Designing a minibinder against a Photobacterium helix-turn-helix domain-containing protein

The starting design was an 88-residue helical minibinder, modelled against what may be a single domain of this Photobacterium protein.

Target: MHSTVIYIRKALADRKISYAKLSELISEDESKLKRILGGSQQMTLEMRDAIFDVLNLKLLDYLPYDLNPKDVLELWLRMPHKMQHSLFIHMHAINRVVEDARNED

Starting design: SLSAEEIKEKVREYFKEHSKFPSELVEAQLNFMDELVDFAFDLGSPELLELLAEVFERMAKAESIEEVIKLTKKILSLMVEFEKLKDQ

Predicted structure:
Amino acid sequence: MHSTVIYIRKALADRKISYAKLSELISEDESKLKRILGGSQQMTLEMRDAIFDVLNLKLLDYLPYDLNPKDVLELWLRMPHKMQHSLFIHMHAINRVVEDARNED
Amino acid sequence: SLSAEEIKEKVREYFKEHSKFPSELVEAQLNFMDELVDFAFDLGSPELLELLAEVFERMAKAESIEEVIKLTKKILSLMVEFEKLKDQ
Repeated sequence: MHSTVIYIRKALADRKISYAKLSELISEDESKLKRILGGSQQMTLEMRDAIFDVLNLKLLDYLPYDLNPKDVLELWLRMPHKMQHSLFIHMHAINRVVEDARNED
Repeated sequence: SLSAEEIKEKVREYFKEHSKFPSELVEAQLNFMDELVDFAFDLGSPELLELLAEVFERMAKAESIEEVIKLTKKILSLMVEFEKLKDQ
């Protein structure tokens, strides 16, 4: 199930907002909303933006720090080689800062 | 509405003003930002570009390497999310 959908469902549960109420707030068909939030139909960017606006949600504030390794591998394989290289150098520079902090103790 | 180059310059100004990390790490961060912004621009997603600019602004203001690591993970999560949504 898509992480955006999971985030939205958690926000609705925390705020006690029903799918019926959400459909009213975003002027959308409730049956369509149920299929999308249930995972049987894909969410468009337009619908995500409407839901985020109504609930005052920010994607950056929710996105988990834990990544699915399969999704990370697939992302890596789709990256241009220049971006793979720059990400690798970025991670390597991070590691050097971490190692230097240890050695100063 | 901002061009890729305008975003890169804005981010560079944030790093120059706020970053507390060694120049080697800052240079690596900016080189990664350059490639990532170009990649996002070629995907044609203004929303992704704005979100990346926001993440790099936070990265420039990071006070610990742990924050930098967390923000790097957020960049990857954001890219994964946009890839999944684009497949609709």

Binder helix 2 lay along the target helix running from Lys82 to Val98, helix 3 touched target Leu60, and helix 4 stretched from target Ile94 past Tyr65 to Leu75. All structures and effects described here came from computation, with none measured by experiment.

Variant 1. V80I/E83V made the design more likely to bind, by the model. In helix 4, Ile80 kept valine's contacts with target Asp71 and Leu75 and also reached Val72. Val83 packed against target Arg78, replacing the glutamate's salt bridge. Fuller nonpolar packing may have outweighed the lost charge pair, though neither change was tested alone. This became the working design.

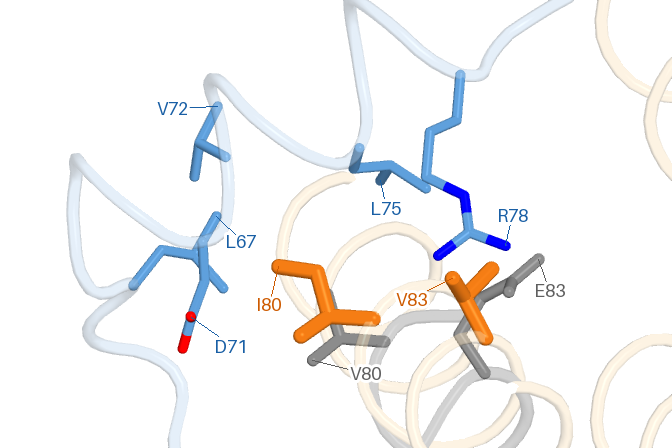
V80I/E83V near target Asp71, Val72, Leu75 and Arg78, with old side chains gray, new ones orange and target residues blue. Throughout, dashed lines are the polar contacts of just the one model drawn; a bond that most other predictions lack is treated as absent in the text.

Variant 2. L51Q/E81Y was predicted to be harmless but no help. In helix 3, Leu51 had packed on target Leu59, which the polar glutamine only grazed. In helix 4, Glu81 had touched target Ser3 and hydrogen-bonded to Tyr7, whereas Tyr81 bonded to Arg48 and lay against Leu59 and Leu63. The working design was kept.

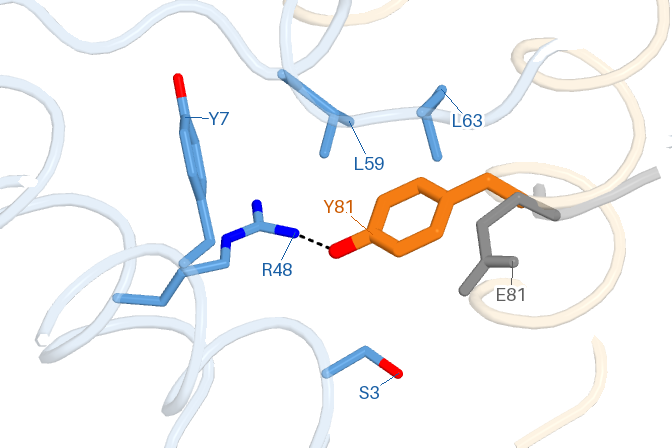
E81Y with target Ser3, Tyr7, Arg48, Leu59 and Leu63.

Variant 3. With K73A/L78N, the model found binding less likely, and the pair was dropped. These helix 4 positions lost their hold on target Leu67 and on Leu60 and Leu63, respectively. Binder Lys74 also lost its hydrogen bonds to the target backbone. Asparagine suits a leucine patch poorly, but the shortening at 73 could also have been responsible.

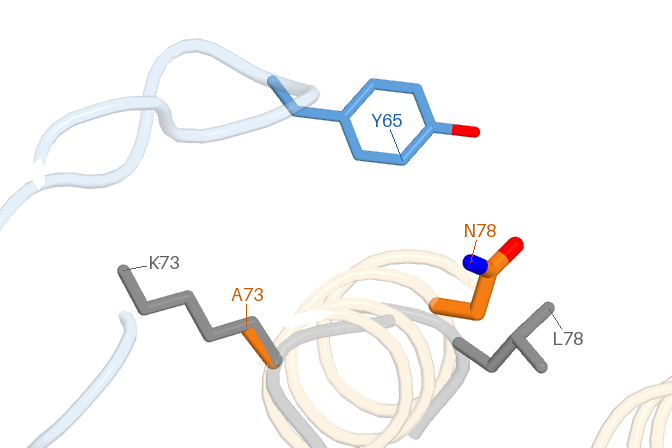
L78N and K73A near target Tyr65, with the old binder laid onto the new pose.

Variant 4. E57I/E81Y left the predicted likelihood of binding unchanged. Position 57 in helix 3 had no lasting target contact with either side chain. Tyr81 again gave up the bond to target Tyr7, this time bonding to Thr4 and Arg48 while packing on Leu59 and Leu63. Neither change was kept.

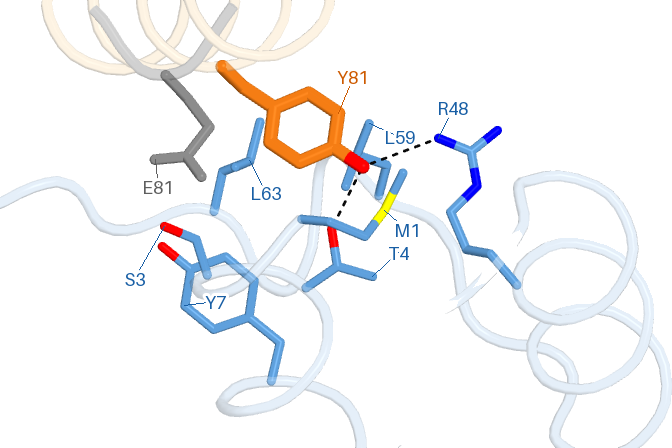
E81Y among target Ser3, Thr4, Tyr7, Arg48, Leu59 and Leu63.

Variant 5. The model rated K74L/L85H harmless, without a gain to carry forward. Leu74 could not make lysine's hydrogen bonds to the backbone of target Leu60 and Leu63, but still packed against both and Tyr65, suggesting that those bonds were dispensable. Late in helix 4, His85 met target Leu45, where leucine had only brushed His2 and Ser3.

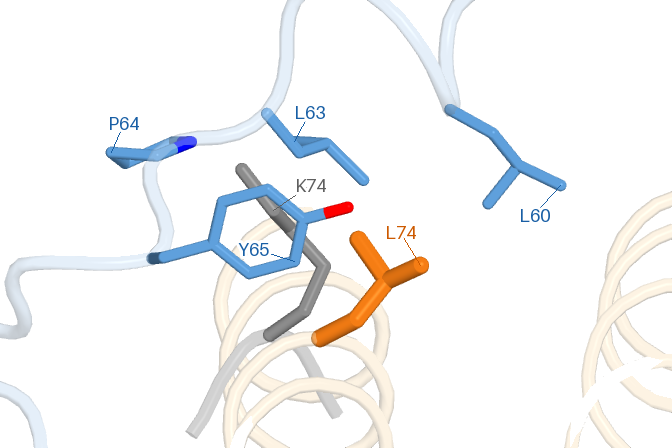
K74L beside target Leu60, Leu63, Pro64 and Tyr65.

Variant 6. E54L/L78V made binding neither more nor less likely in the model and was set aside. Leu54 in helix 3 rested on target Leu60, as the glutamate had. The shorter Val78 lost target Leu60 but held Leu63, so a smaller nonpolar residue appeared sufficient there.

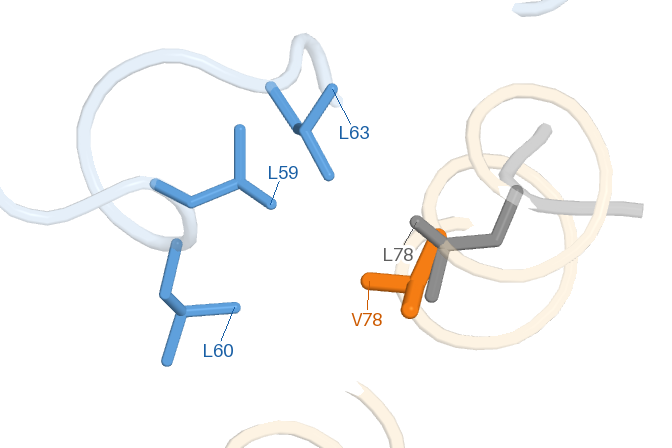
L78V with target Leu59, Leu60 and Leu63.

Variant 7. E54Y/V68S was predicted to be harmful and was discarded. Tyr54 packed on target Leu59 instead of Leu60, and binder Val55 lost Leu60 too. In helix 4, the small, polar Ser68 gave up valine's contact with target Ile94. Weaker cover of either hydrophobic site could have explained the result.

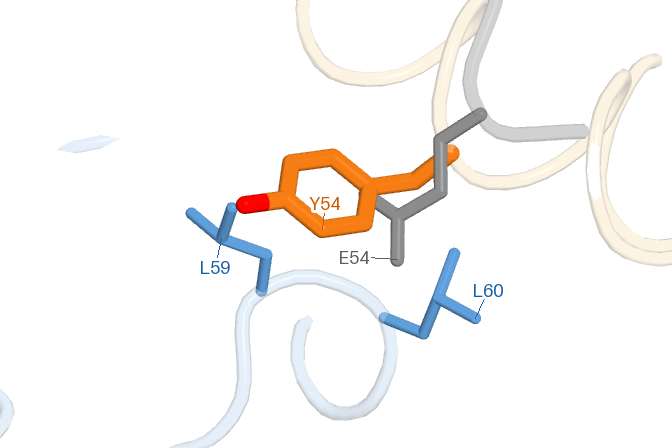
E54Y beside target Leu59 and Leu60.

Variant 8. For L51A/L78A, the prediction was neutral, and the working design stood. Both alanines barely reached the target, whereas Leu51 had packed on its Leu59, and Leu78 on its Leu60 and Leu63. Neither binder leucine seemed essential, so lost packing at 78 was unlikely to be the whole explanation for variant 3.

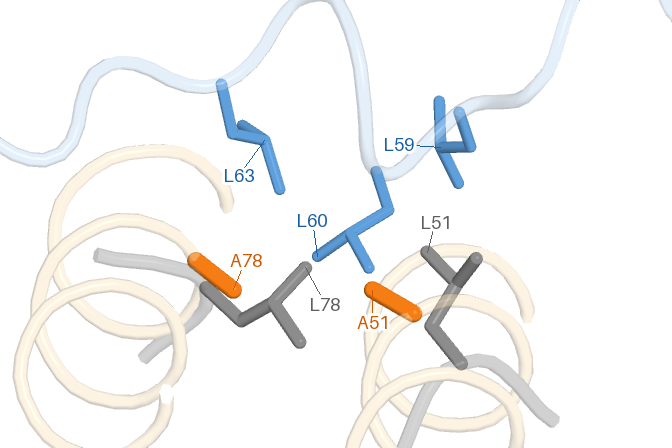
L78A and L51A facing target Leu59, Leu60 and Leu63.

Variant 9. V68M/K74R was less likely to bind, by the model, and was not kept. Met68 still touched target Ile94. Arg74 retained the backbone bond to target Leu60 and added a bond to Tyr65, but let go of Leu63. The contacts did not clearly explain the decline, although this was another unfavorable pair in which Val68 was replaced.

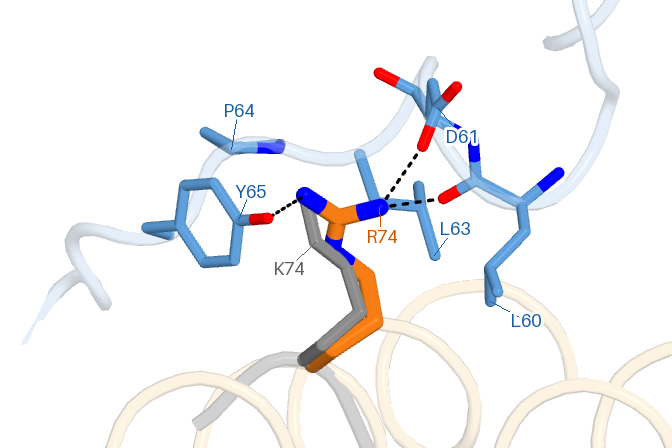
K74R with target Leu60, Asp61, Leu63, Pro64 and Tyr65.

Variant 10. E35Q/K74F came out harmless in the prediction, with no advantage. In helix 2, Gln35 packed on target Lys82 and Met83 as glutamate had, so the charge seemed unnecessary. Phe74 lost the backbone bonds and lay against target Leu59, Leu63 and Tyr65, while binder Val55 and Leu78 slipped off Leu60. The pair was left out.

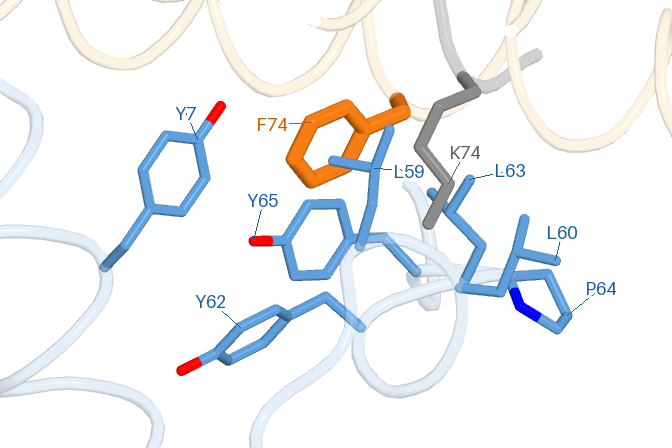
K74F among target Leu59, Leu60, Tyr62, Leu63 and Tyr65.

Variant 11. R58W/D87P had no clear predicted effect and was not adopted. The large ring of Trp58 in helix 3 packed on target Leu60, which arginine had scarcely reached. Pro87, at the end of helix 4, removed aspartate's salt bridge to target Arg78. The effects may have cancelled, or both may have been small.

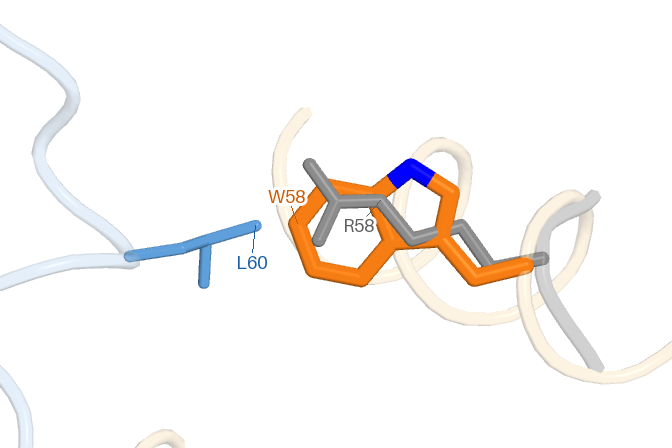
R58W next to target Leu60.

Variant 12. K73L/E81Y was about as likely to bind as the working design, by the model, and did not replace it. Leu73 only skimmed target Tyr65 and Leu67, where lysine had packed on Leu67. Tyr81 bonded to target Thr4 and again covered Leu59 and Leu63. Its extra packing had now brought no net predicted gain in any pairing.

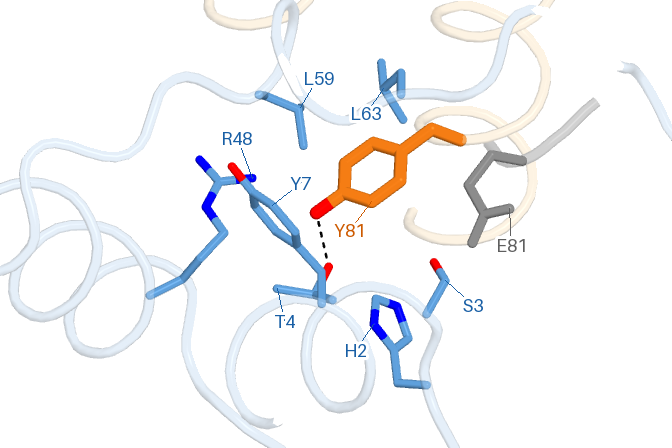
E81Y with target Ser3, Thr4, Tyr7, Arg48, Leu59 and Leu63.

Variant 13. N31Q/K70R was predicted to be harmless, though not helpful enough to keep. Both substitutions preserved the side chain's character. Position 31 in helix 2 still only grazed target Ser86, and Arg70 in helix 4 leaned on target Tyr65 as lysine had.

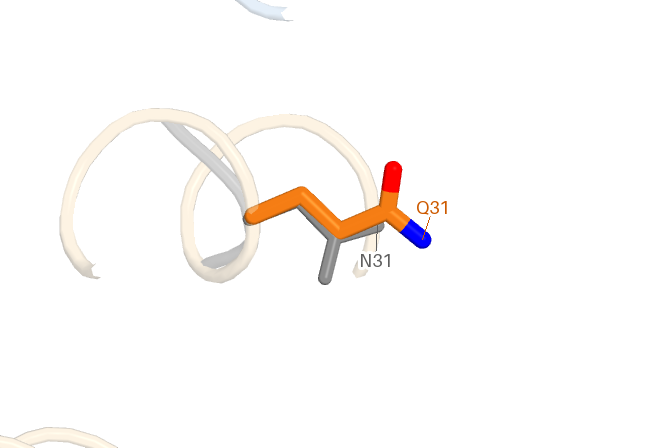
N31Q, with no target residue close enough to be drawn.

Variant 14. K70R/S77Y made no difference to the predicted chance of binding. Arg70 again stayed on target Tyr65. In helix 4, Tyr77 packed against target Leu63, Pro64 and Leu67, which serine had hardly touched. However, binder Lys74 and Leu78 lost packing on target Leu60, perhaps offsetting the gain. The working design remained.

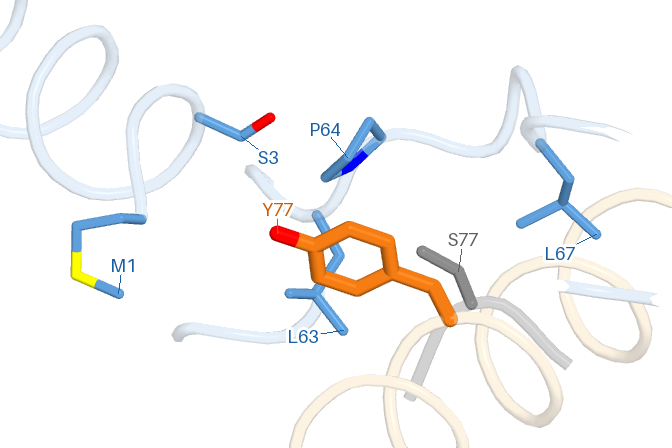
S77Y beside target Leu63, Pro64 and Leu67.

Variant 15. Q29A/L36S was predicted to be helpful. Both helix 2 side chains became smaller, and their own contacts faded: Gln29 had packed on target His90, and Leu36 on Met83. Meanwhile, binder Pro22, Ala28 and Phe39 gained contacts with target Val97, His90 and Leu75, respectively. Removing bulk may have let the helix settle better, but the changes could not be credited separately. This became the new working design.

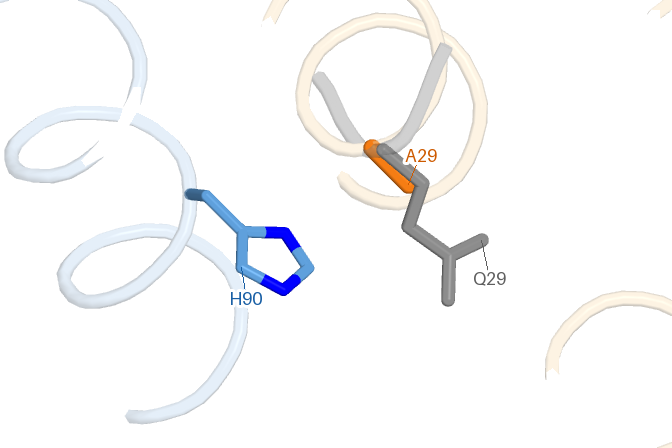
Q29A next to target His90.

Variant 16. F32I/L76M made the design far less likely to bind, by the model, and was rejected. In helix 2, Ile32 touched the same target residues as phenylalanine, Ser86, Leu87 and His90, but probably covered them less fully without the broad ring. In helix 4, Met76 kept target Leu67 and lost Leu75. Binder Glu47 also came near the like-charged target Asp49. Either substitution could have driven the fall.

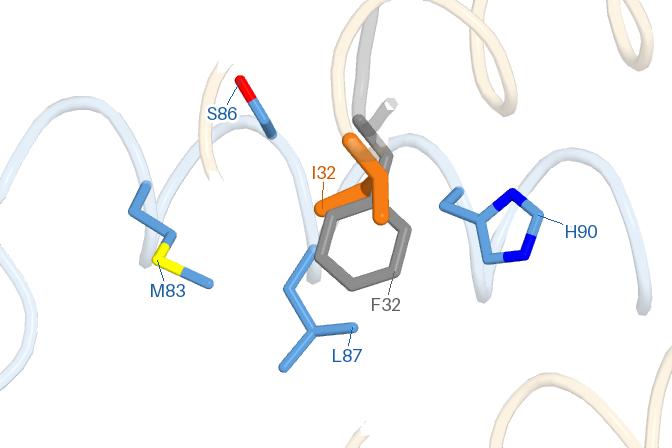
F32I with target Met83, Ser86, Leu87 and His90.

The best design was variant 15, carrying Q29A/L36S/V80I/E83V. It was predicted to be far more likely to bind than the start, and its modelled interface was confident.

Final design: SLSAEEIKEKVREYFKEHSKFPSELVEAALNFMDESVDFAFDLGSPELLELLAEVFERMAKAESIEEVIKLTKKILSLMIEFVKLKDQ

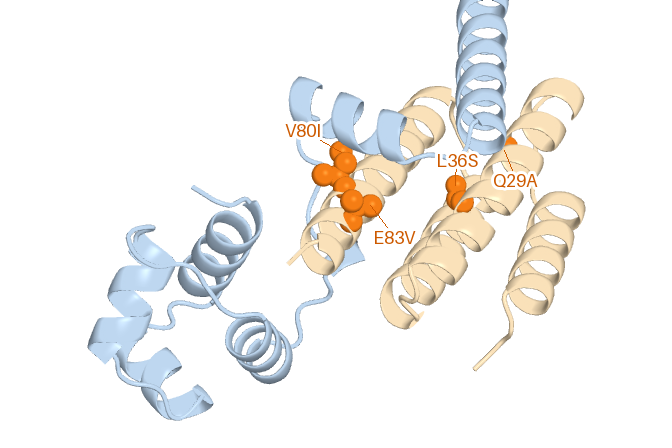
The final complex, with the target pale blue, the binder pale orange and side chains that differ from the start as orange spheres.

The predictions favored nonpolar cover of the target surface from Leu67 to Val98. Binder Leu25, Ile65, Val68 and Ile69 gathered around target Ile94, Phe32 covered Ser86, Leu87 and His90, and Phe39, Leu76, Met79 and Ile80 surrounded Leu75. The preferred side chains were an aromatic ring at 32, valine at 68, leucine at 76, isoleucine at 80 paired with valine at 83, and small residues at 29 and 36. Salt bridges remained at the edges, including binder Glu24 to target Arg96 and Lys84 to Asp71.

The region around target Leu59, Leu60 and Leu63 tolerated many substitutions, but larger rings at binder positions 58, 74, 77 and 81 brought no net predicted gain. The model argued most strongly against replacing Phe32 and Leu76 together, and also against the pairs that replaced Val68 and against K73A/L78N. Because all changes came in pairs, each preference for a single position remained an inference.